Student: An arginine sits in a helix near the very end of the target, a CENP-V/GFA domain-containing protein from Actinomycetota. What can a nanobody do with the surface around it?

Target: MNNGKTSNQTVNSQVTGSCACGNIRFRIKGELRDVVNCHCDPCRHWTGHFMAGTSTQIENFFFESDSTLTWWNRTEEVKYGFCSNCGSSLFWEDRGRDKTRAITAGALDPPTGLKTVLNIFSNSVSDYHQLDERIDATSDDLPADQKADRSA

Starting nanobody: QVQLVESGGGSVQAGGSLRLSCAASGVTGFIVNMGWFRQAPGKQREFVAAIEGIFWDEYYADSVKGRFTITRDNAKNTMYLQMDSLKPEDTAVYYCNAVRHIKGSEKEHYWGQGTQVTVSS

Modelled complex:
């Protein structure tokens, strides 16, 4: 367990985060992507509403403590990370994507400097929820056809 | 309206390095992809590198893998292309590209005016 202070805590631009009970704590030394809300069925059931997600490069992410970090393999490719003590939903990982870490935005200690910029899987939003129309939305994942974009 | 301005082009000897920058302004919404394309005289424009999607996945053309590195500074809305071990065949006009998702699955593409890179043997 990393209970000690790291040198990275002296950088004003660093963002920290934790689970609700504090057993999992982490720090980001670098940029975080602005927040994207995922409304897909698995994320809605896992979080109880939707997954507000941010992402960073894995080399910029550092655990200070992770003793209760637990992973649920939802599929062969996708796993969700959570705290086994308090249940906080913290991380999303895709086996084919190992250079970044997706983090639930609610786990970050404010101020984050982030804003919500996109809703994805907007057709899966539950009937009790009305999306903010000022925020862009797509019916499915982003981007649907990356090969076509690269072929210019 | 999103506008892209490239800089950092120029002339360099083979084996040298250049760093291209692409500054985006007027951004309203989420720019899902940013990348670089290049076009040599008499050839079709070709993909070079991109940072794509909500996870910032990096993609490179086979011809530049290991030599070029793309990075993105979201706070400055700026993307960079570090070009190392340059070869004469890298000579081209380099274009910055950005893609924004709009309503539904529609996409808008934005292009810069281009910056010339010339690599002498």
């Amino acid at each position: 367990m990393n209970n000690g202070k790291t040198s990275n805590q002296t950088v004003n631009s660093q963002v920290t985060g934790s689970c609700a009970c504090g057993n999992i704590r982490f720090r980001i030394k670098g940029e975080l992507r602005d927040v994207v809300n995922c409304h897909c069925d698995p994320c809605r059931h896992w979080t109880g509403h939707f997954m507000a997600g941010t992402s960073t490069q894995i080399e910029n992410f550092f655990f200070e403590s992770d003793s209760t970090l637990t992973w649920w393999n939802r599929t062969e490719e996708v796993k969700y990370g959570f705290c086994s003590n308090c249940g906080s939903s913290l991380f999303w990982e895709d086996r084919g994507r190992d250079k970044t870490r997706a983090i639930t935005a609610g786990a970050l200690d404010p101020p984050t400097g982030l804003k919500t910029v996109l809703n994805i899987f907007s057709n899966s939003v539950s009937d009790y929820h009305q999306l903010d129309e000022r925020i862009d939305a797509t019916s499915d994942d982003l981007p649907a056809d990356q090969k076509a974009d690269r072929s210019a | 309206q999103v506008q892209l301005v490239e800089s950092g082009g120029g002339s360099v000897q083979a084996g040298g390095s250049l760093r291209l920058s692409c500054a985006a302004s007027g951004v309203t919404g989420f720019i899902v992809n940013m990348g670089w394309f290049r076009q040599a005289p008499g050839k079709q424009r070709e993909f070079v590198a991109a940072i794509e999607g909500i996870f910032w996945d990096e993609y490179y053309a086979d011809s530049v893998k290991g030599r070029f590195t793309i990075t993105r500074d979201n706070a400055k809305n700026t993307m960079y292309l570090q070009m190392d071990s340059l070869k004469p065949e890298d000579t081209a006009v380099y274009y910055c590209n950005a893609v924004r998702h709009i309503k539904g699955s529609e996409k808008e593409h934005y292009w810069g005016q281009g910056t010339q890179v010339t690599v002498s043997s």

Tutor: Every structure and binding effect here is computed, not measured in a laboratory. Numbering runs sequentially along each chain, with no antibody scheme. Substitutions are always in the binder, and each design is compared with its parent, the best so far.

Student: What do N33→F in CDR1 and K103→R in CDR3 do?

Tutor: Predicted affinity rises, and this becomes the parent. The start has no reliable pose, but now F33 rests against the target's D149 and R150, while R103 only grazes its A137. The ring looks more involved, though neither substitution is isolated.

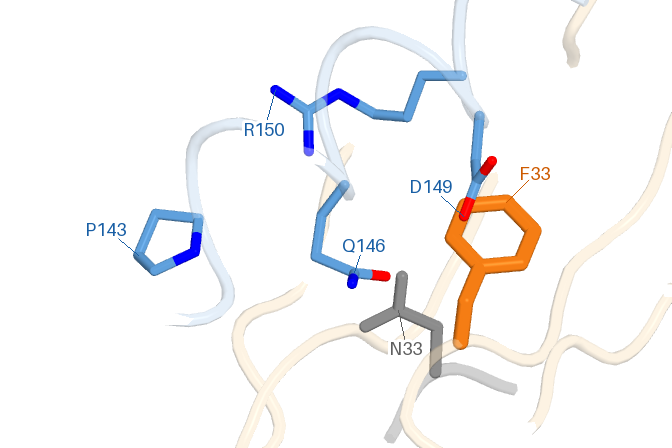
N33→F near target P143, Q146, D149 and R150, with the old side chain gray, the new orange and target residues blue. Here and below, any dashes link polar atoms that lie close in one sampled model; some don't hold up in repeat predictions, and the text doesn't count them.

Student: And I31→V in CDR1 with Y59→R in CDR2?

Tutor: That is a poorer predicted binder, with no dependable pose. I31 has no lasting target contact, whereas Y59 lies against the target's R150, which might repel another arginine.

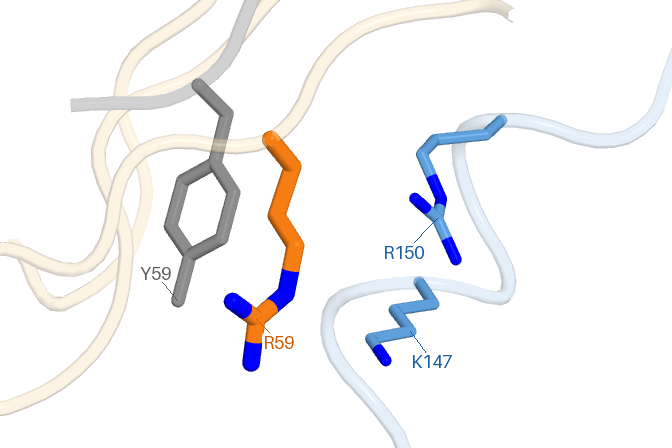
Y59→R with target K147 and R150.

Student: What about Y59→H with R100→S in CDR3?

Tutor: Predicted affinity falls, and the pose is uncertain. The tyrosine against target R150 goes, as does R100's salt bridge to target D136. Either loss could matter.

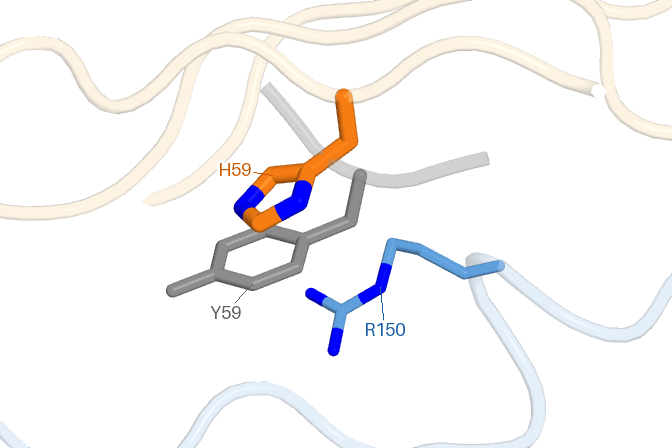
Y59→H with target R150.

Student: Suppose it is Y59→P with R100→K?

Tutor: Predicted affinity is far lower, again without a trustworthy pose. Lysine keeps the charge suited to target D136, but proline removes the aromatic ring and may distort the backbone. Their effects cannot be separated.

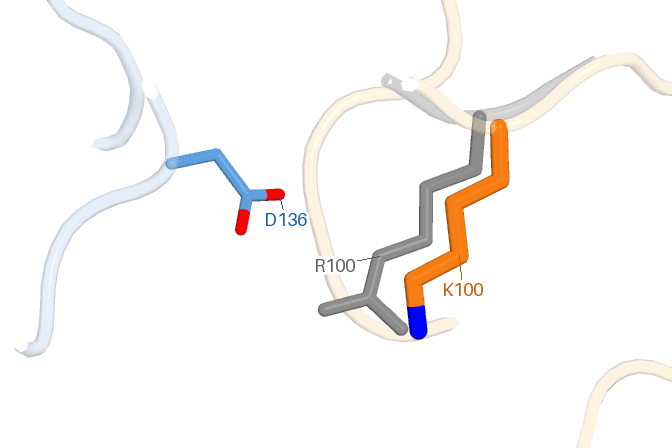
R100→K laid onto the parent's pose, with target D136.

Student: How does K107→H in CDR3 fare?

Tutor: It is predicted to bind worse. K107 forms a salt bridge with the target's D149, and the variant has no convincing pose. Histidine, shorter and mostly neutral, probably suits this acidic helix less well.

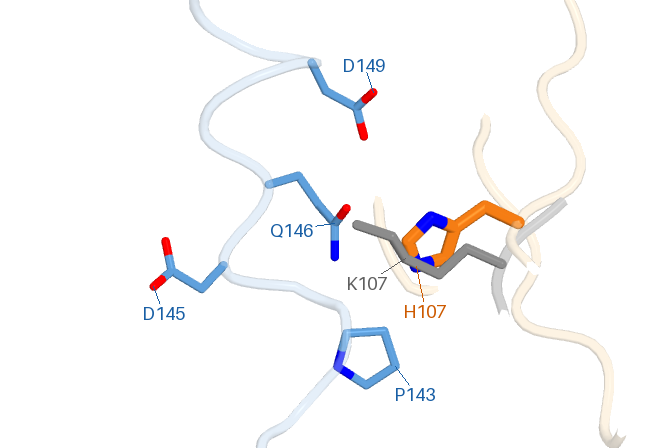
K107→H with target P143, D145, Q146 and D149.

Student: And H101→S, in the same loop?

Tutor: Predicted affinity is higher, so it is carried forward. Histidine only brushes target D136, T138 and Q146, while serine hydrogen-bonds to the backbone of A137. The pose shifts, binder I102 gains a backbone hydrogen bond with A137, and R100 settles against D136. A smaller residue seems to let the loops approach.

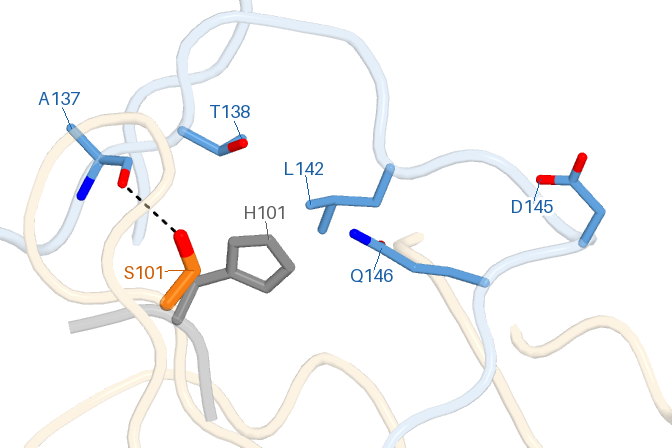
H101→S with target A137, T138 and Q146.

Student: What happens with W56→M in CDR2 and S101→N?

Tutor: Predicted affinity falls sharply, and no reliable pose remains. The pair replaces both a broad ring against target R33 and the hydroxyl bonded to target A137, so the blame is unresolved.

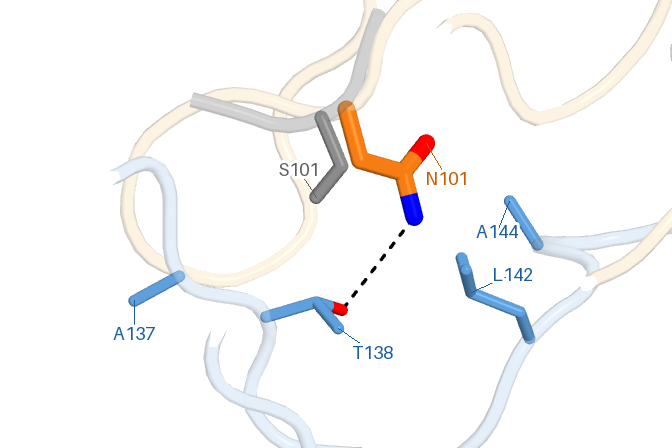
S101→N with target A137, T138 and L142.

Student: Does E52→D in CDR2 matter?

Tutor: It gives a far better predicted binder, our new parent. Glutamate contacts the target's Q146 and hydrogen-bonds to its backbone; aspartate lies against L142 instead. As the pose shifts, binder F33 gains L142 and Q146, V32 trades L142 for P143, and I54 leaves V36. The charge is unchanged, so shortening probably allows a closer fit.

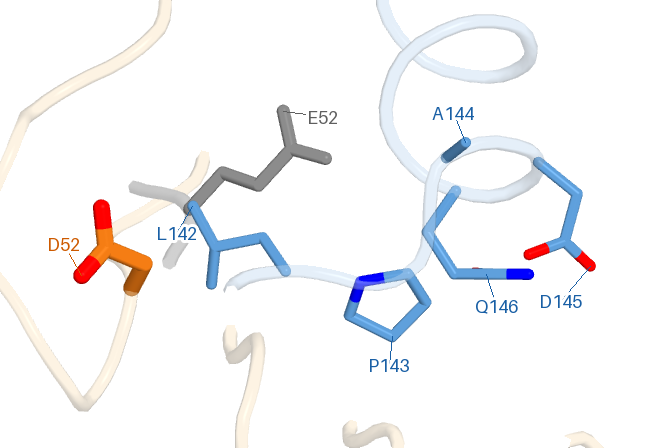
E52→D with target L142, P143 and Q146.

Student: What of G29→L in CDR1?

Tutor: That is inferior by the score. Both residues merely skim target D136. Binder W56 gains target T100, but hydrogen bonds vanish from binder F30 to D136, N97 to R150 and I102 to A137. Glycine may permit a loop shape that leucine disfavors.

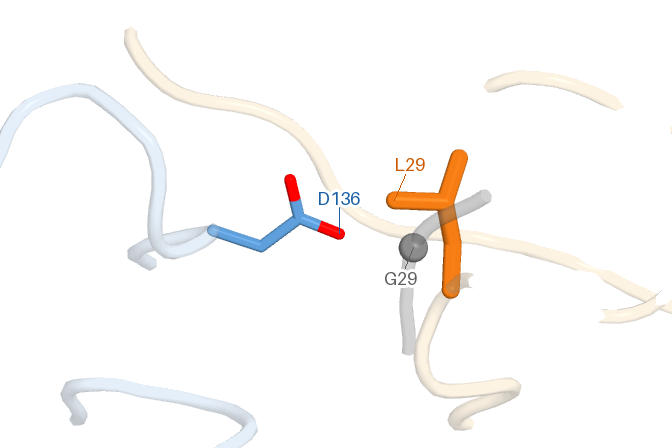
G29→L with target D136.

Student: And A50→P in CDR2?

Tutor: It is predicted to bind much worse. Alanine lightly touches target R150, and proline leaves the pose undetermined. Lacking a backbone NH, it may disrupt the local fold.

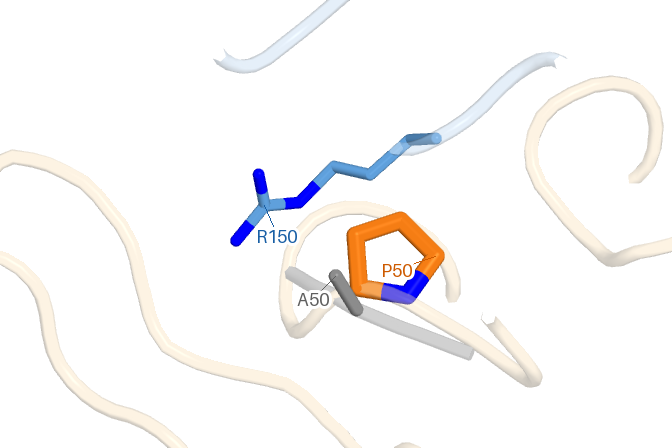
A50→P laid onto the parent's pose, with target R150.

Student: How about F33→I with S105→R in CDR3?

Tutor: Predicted affinity is lower. F33 spans target L142, P143, Q146, K147 and R150; isoleucine keeps only Q146. The pose shifts, pulling binder F55 off L142 and moving W56. Neither residue at 105 holds a steady contact, so losing the ring is a plausible but unproven cause.

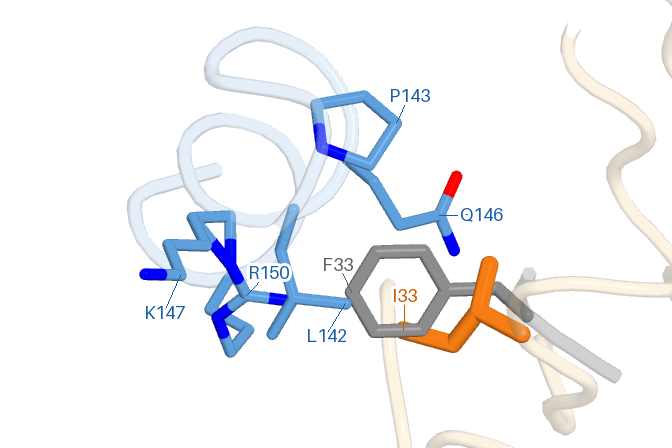
F33→I with target L142, P143, Q146, K147 and R150.

Student: What does G104→S do in CDR3?

Tutor: Predicted affinity is about the same, and the parent stays. Glycine makes a backbone hydrogen bond with target A137; serine instead bonds to S122 and the backbone of S139. Binder K107 loses its packing against D145, so the changes may cancel.

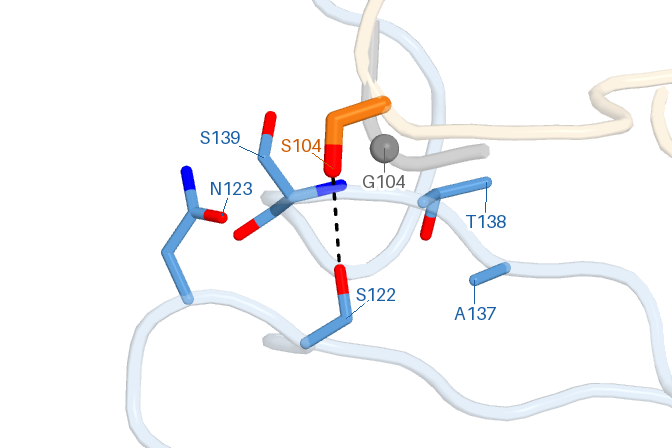
G104→S with target S122, A137 and S139.

Student: And S101→Y?

Tutor: This is a poorer predicted binder. Tyrosine keeps contact with target T138 and reaches P143, but serine's bond to A137 goes. So do the backbone bonds from binder I102 and G104 to A137, and N97's bond to R150. The ring probably props the loops apart.

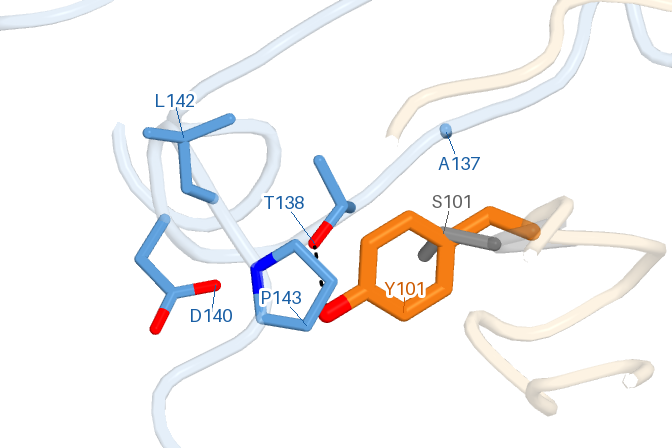
S101→Y with target A137, T138 and P143.

Student: What about D52→A with F55→Y, both in CDR2?

Tutor: Predicted affinity falls a long way. Alanine gives up target L142 and just grazes P143. Y55 keeps the phenylalanine's contacts with W92 and R97 but not D141 or L142. In the shifted pose, binder F33 loses L142 and R150, and new contacts elsewhere apparently fail to compensate. This pair alone cannot tell us which substitution is responsible.

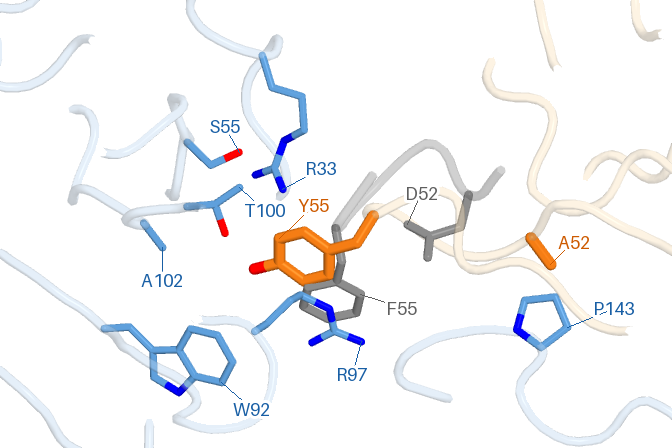
F55→Y and D52→A with target W92, R97 and P143.

Student: What does S101→H do in this parent?

Tutor: It is predicted to bind worse. Like tyrosine, histidine meets target T138 and P143 while the bonds from binder positions 101, 102 and 104 to A137 disappear. H109 also loses its bond to target Q146. Bulk again seems the trouble.

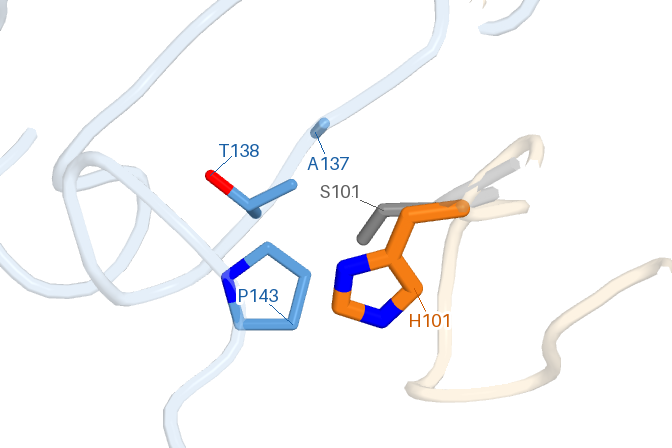
S101→H with target A137, T138 and P143.

Student: And A50→W?

Tutor: Predicted affinity is lower. Alanine's light touch on target R150 gives way to tryptophan against Q146. The pose shifts, binder F33 and N97 lose R150, and V99 loses Q146, suggesting that the ring crowds its neighbors out.

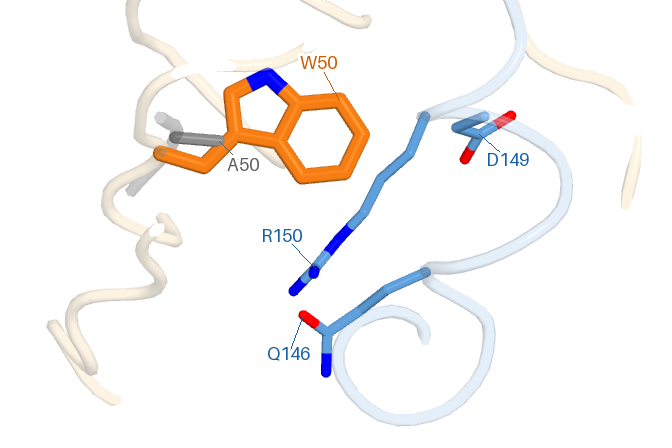
A50→W with target Q146, D149 and R150.

Student: What about F55→Y by itself?

Tutor: Predicted affinity rises, and the substitution is kept. The ring retains target W92, R97, D141 and L142, and its hydroxyl adds a hydrogen bond to D141, though binder K107 loses packing against D145. The earlier pair's decline therefore probably comes from D52→A or from the combination.

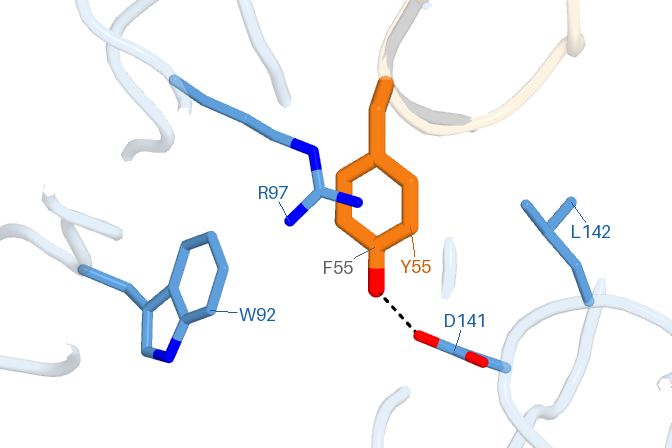
F55→Y with target W92, R97, D141 and L142.

Student: Which design is best overall?

Tutor: That one, carrying N33→F, E52→D, F55→Y, H101→S and K103→R. It is a far better predicted binder than the start, with a confidently modelled interface.

Final nanobody: QVQLVESGGGSVQAGGSLRLSCAASGVTGFIVFMGWFRQAPGKQREFVAAIDGIYWDEYYADSVKGRFTITRDNAKNTMYLQMDSLKPEDTAVYYCNAVRSIRGSEKEHYWGQGTQVTVSS

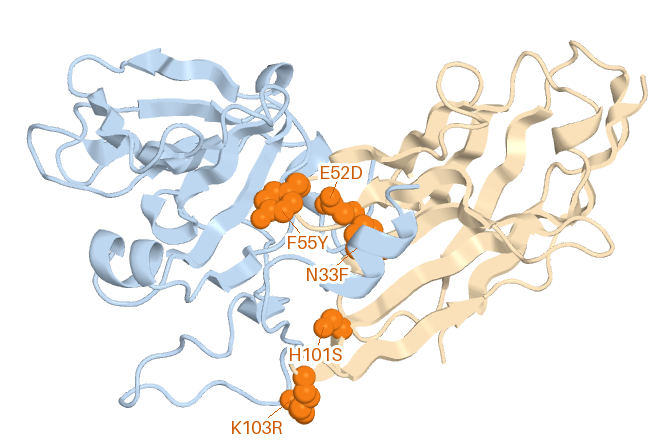
The final complex, with the target pale blue, the binder pale orange and side chains that differ from the start as orange spheres.

Student: So what does this target want from a binder?

Tutor: The predictions favor an aromatic ring at binder position 33, spread over target L142, Q146, K147 and R150, with framework F37 and F47 also meeting R150. In CDR2 they favor a short aspartate at 52 beside L142 and a tyrosine at 55 bonding to D141. W56 and Y59 add aromatic contacts, though neither is tested alone.

In CDR3, they favor a small hydroxyl at 101, which appears to let the binder's backbone pair with target A137. Positive side chains meet the target's acids, R100 at D136 and K107 at D145. They disfavor rings at 101, proline or tryptophan at 50, leucine at 29 and histidine at 107. A larger side chain that gains a contact here often costs the hydrogen bonds around it.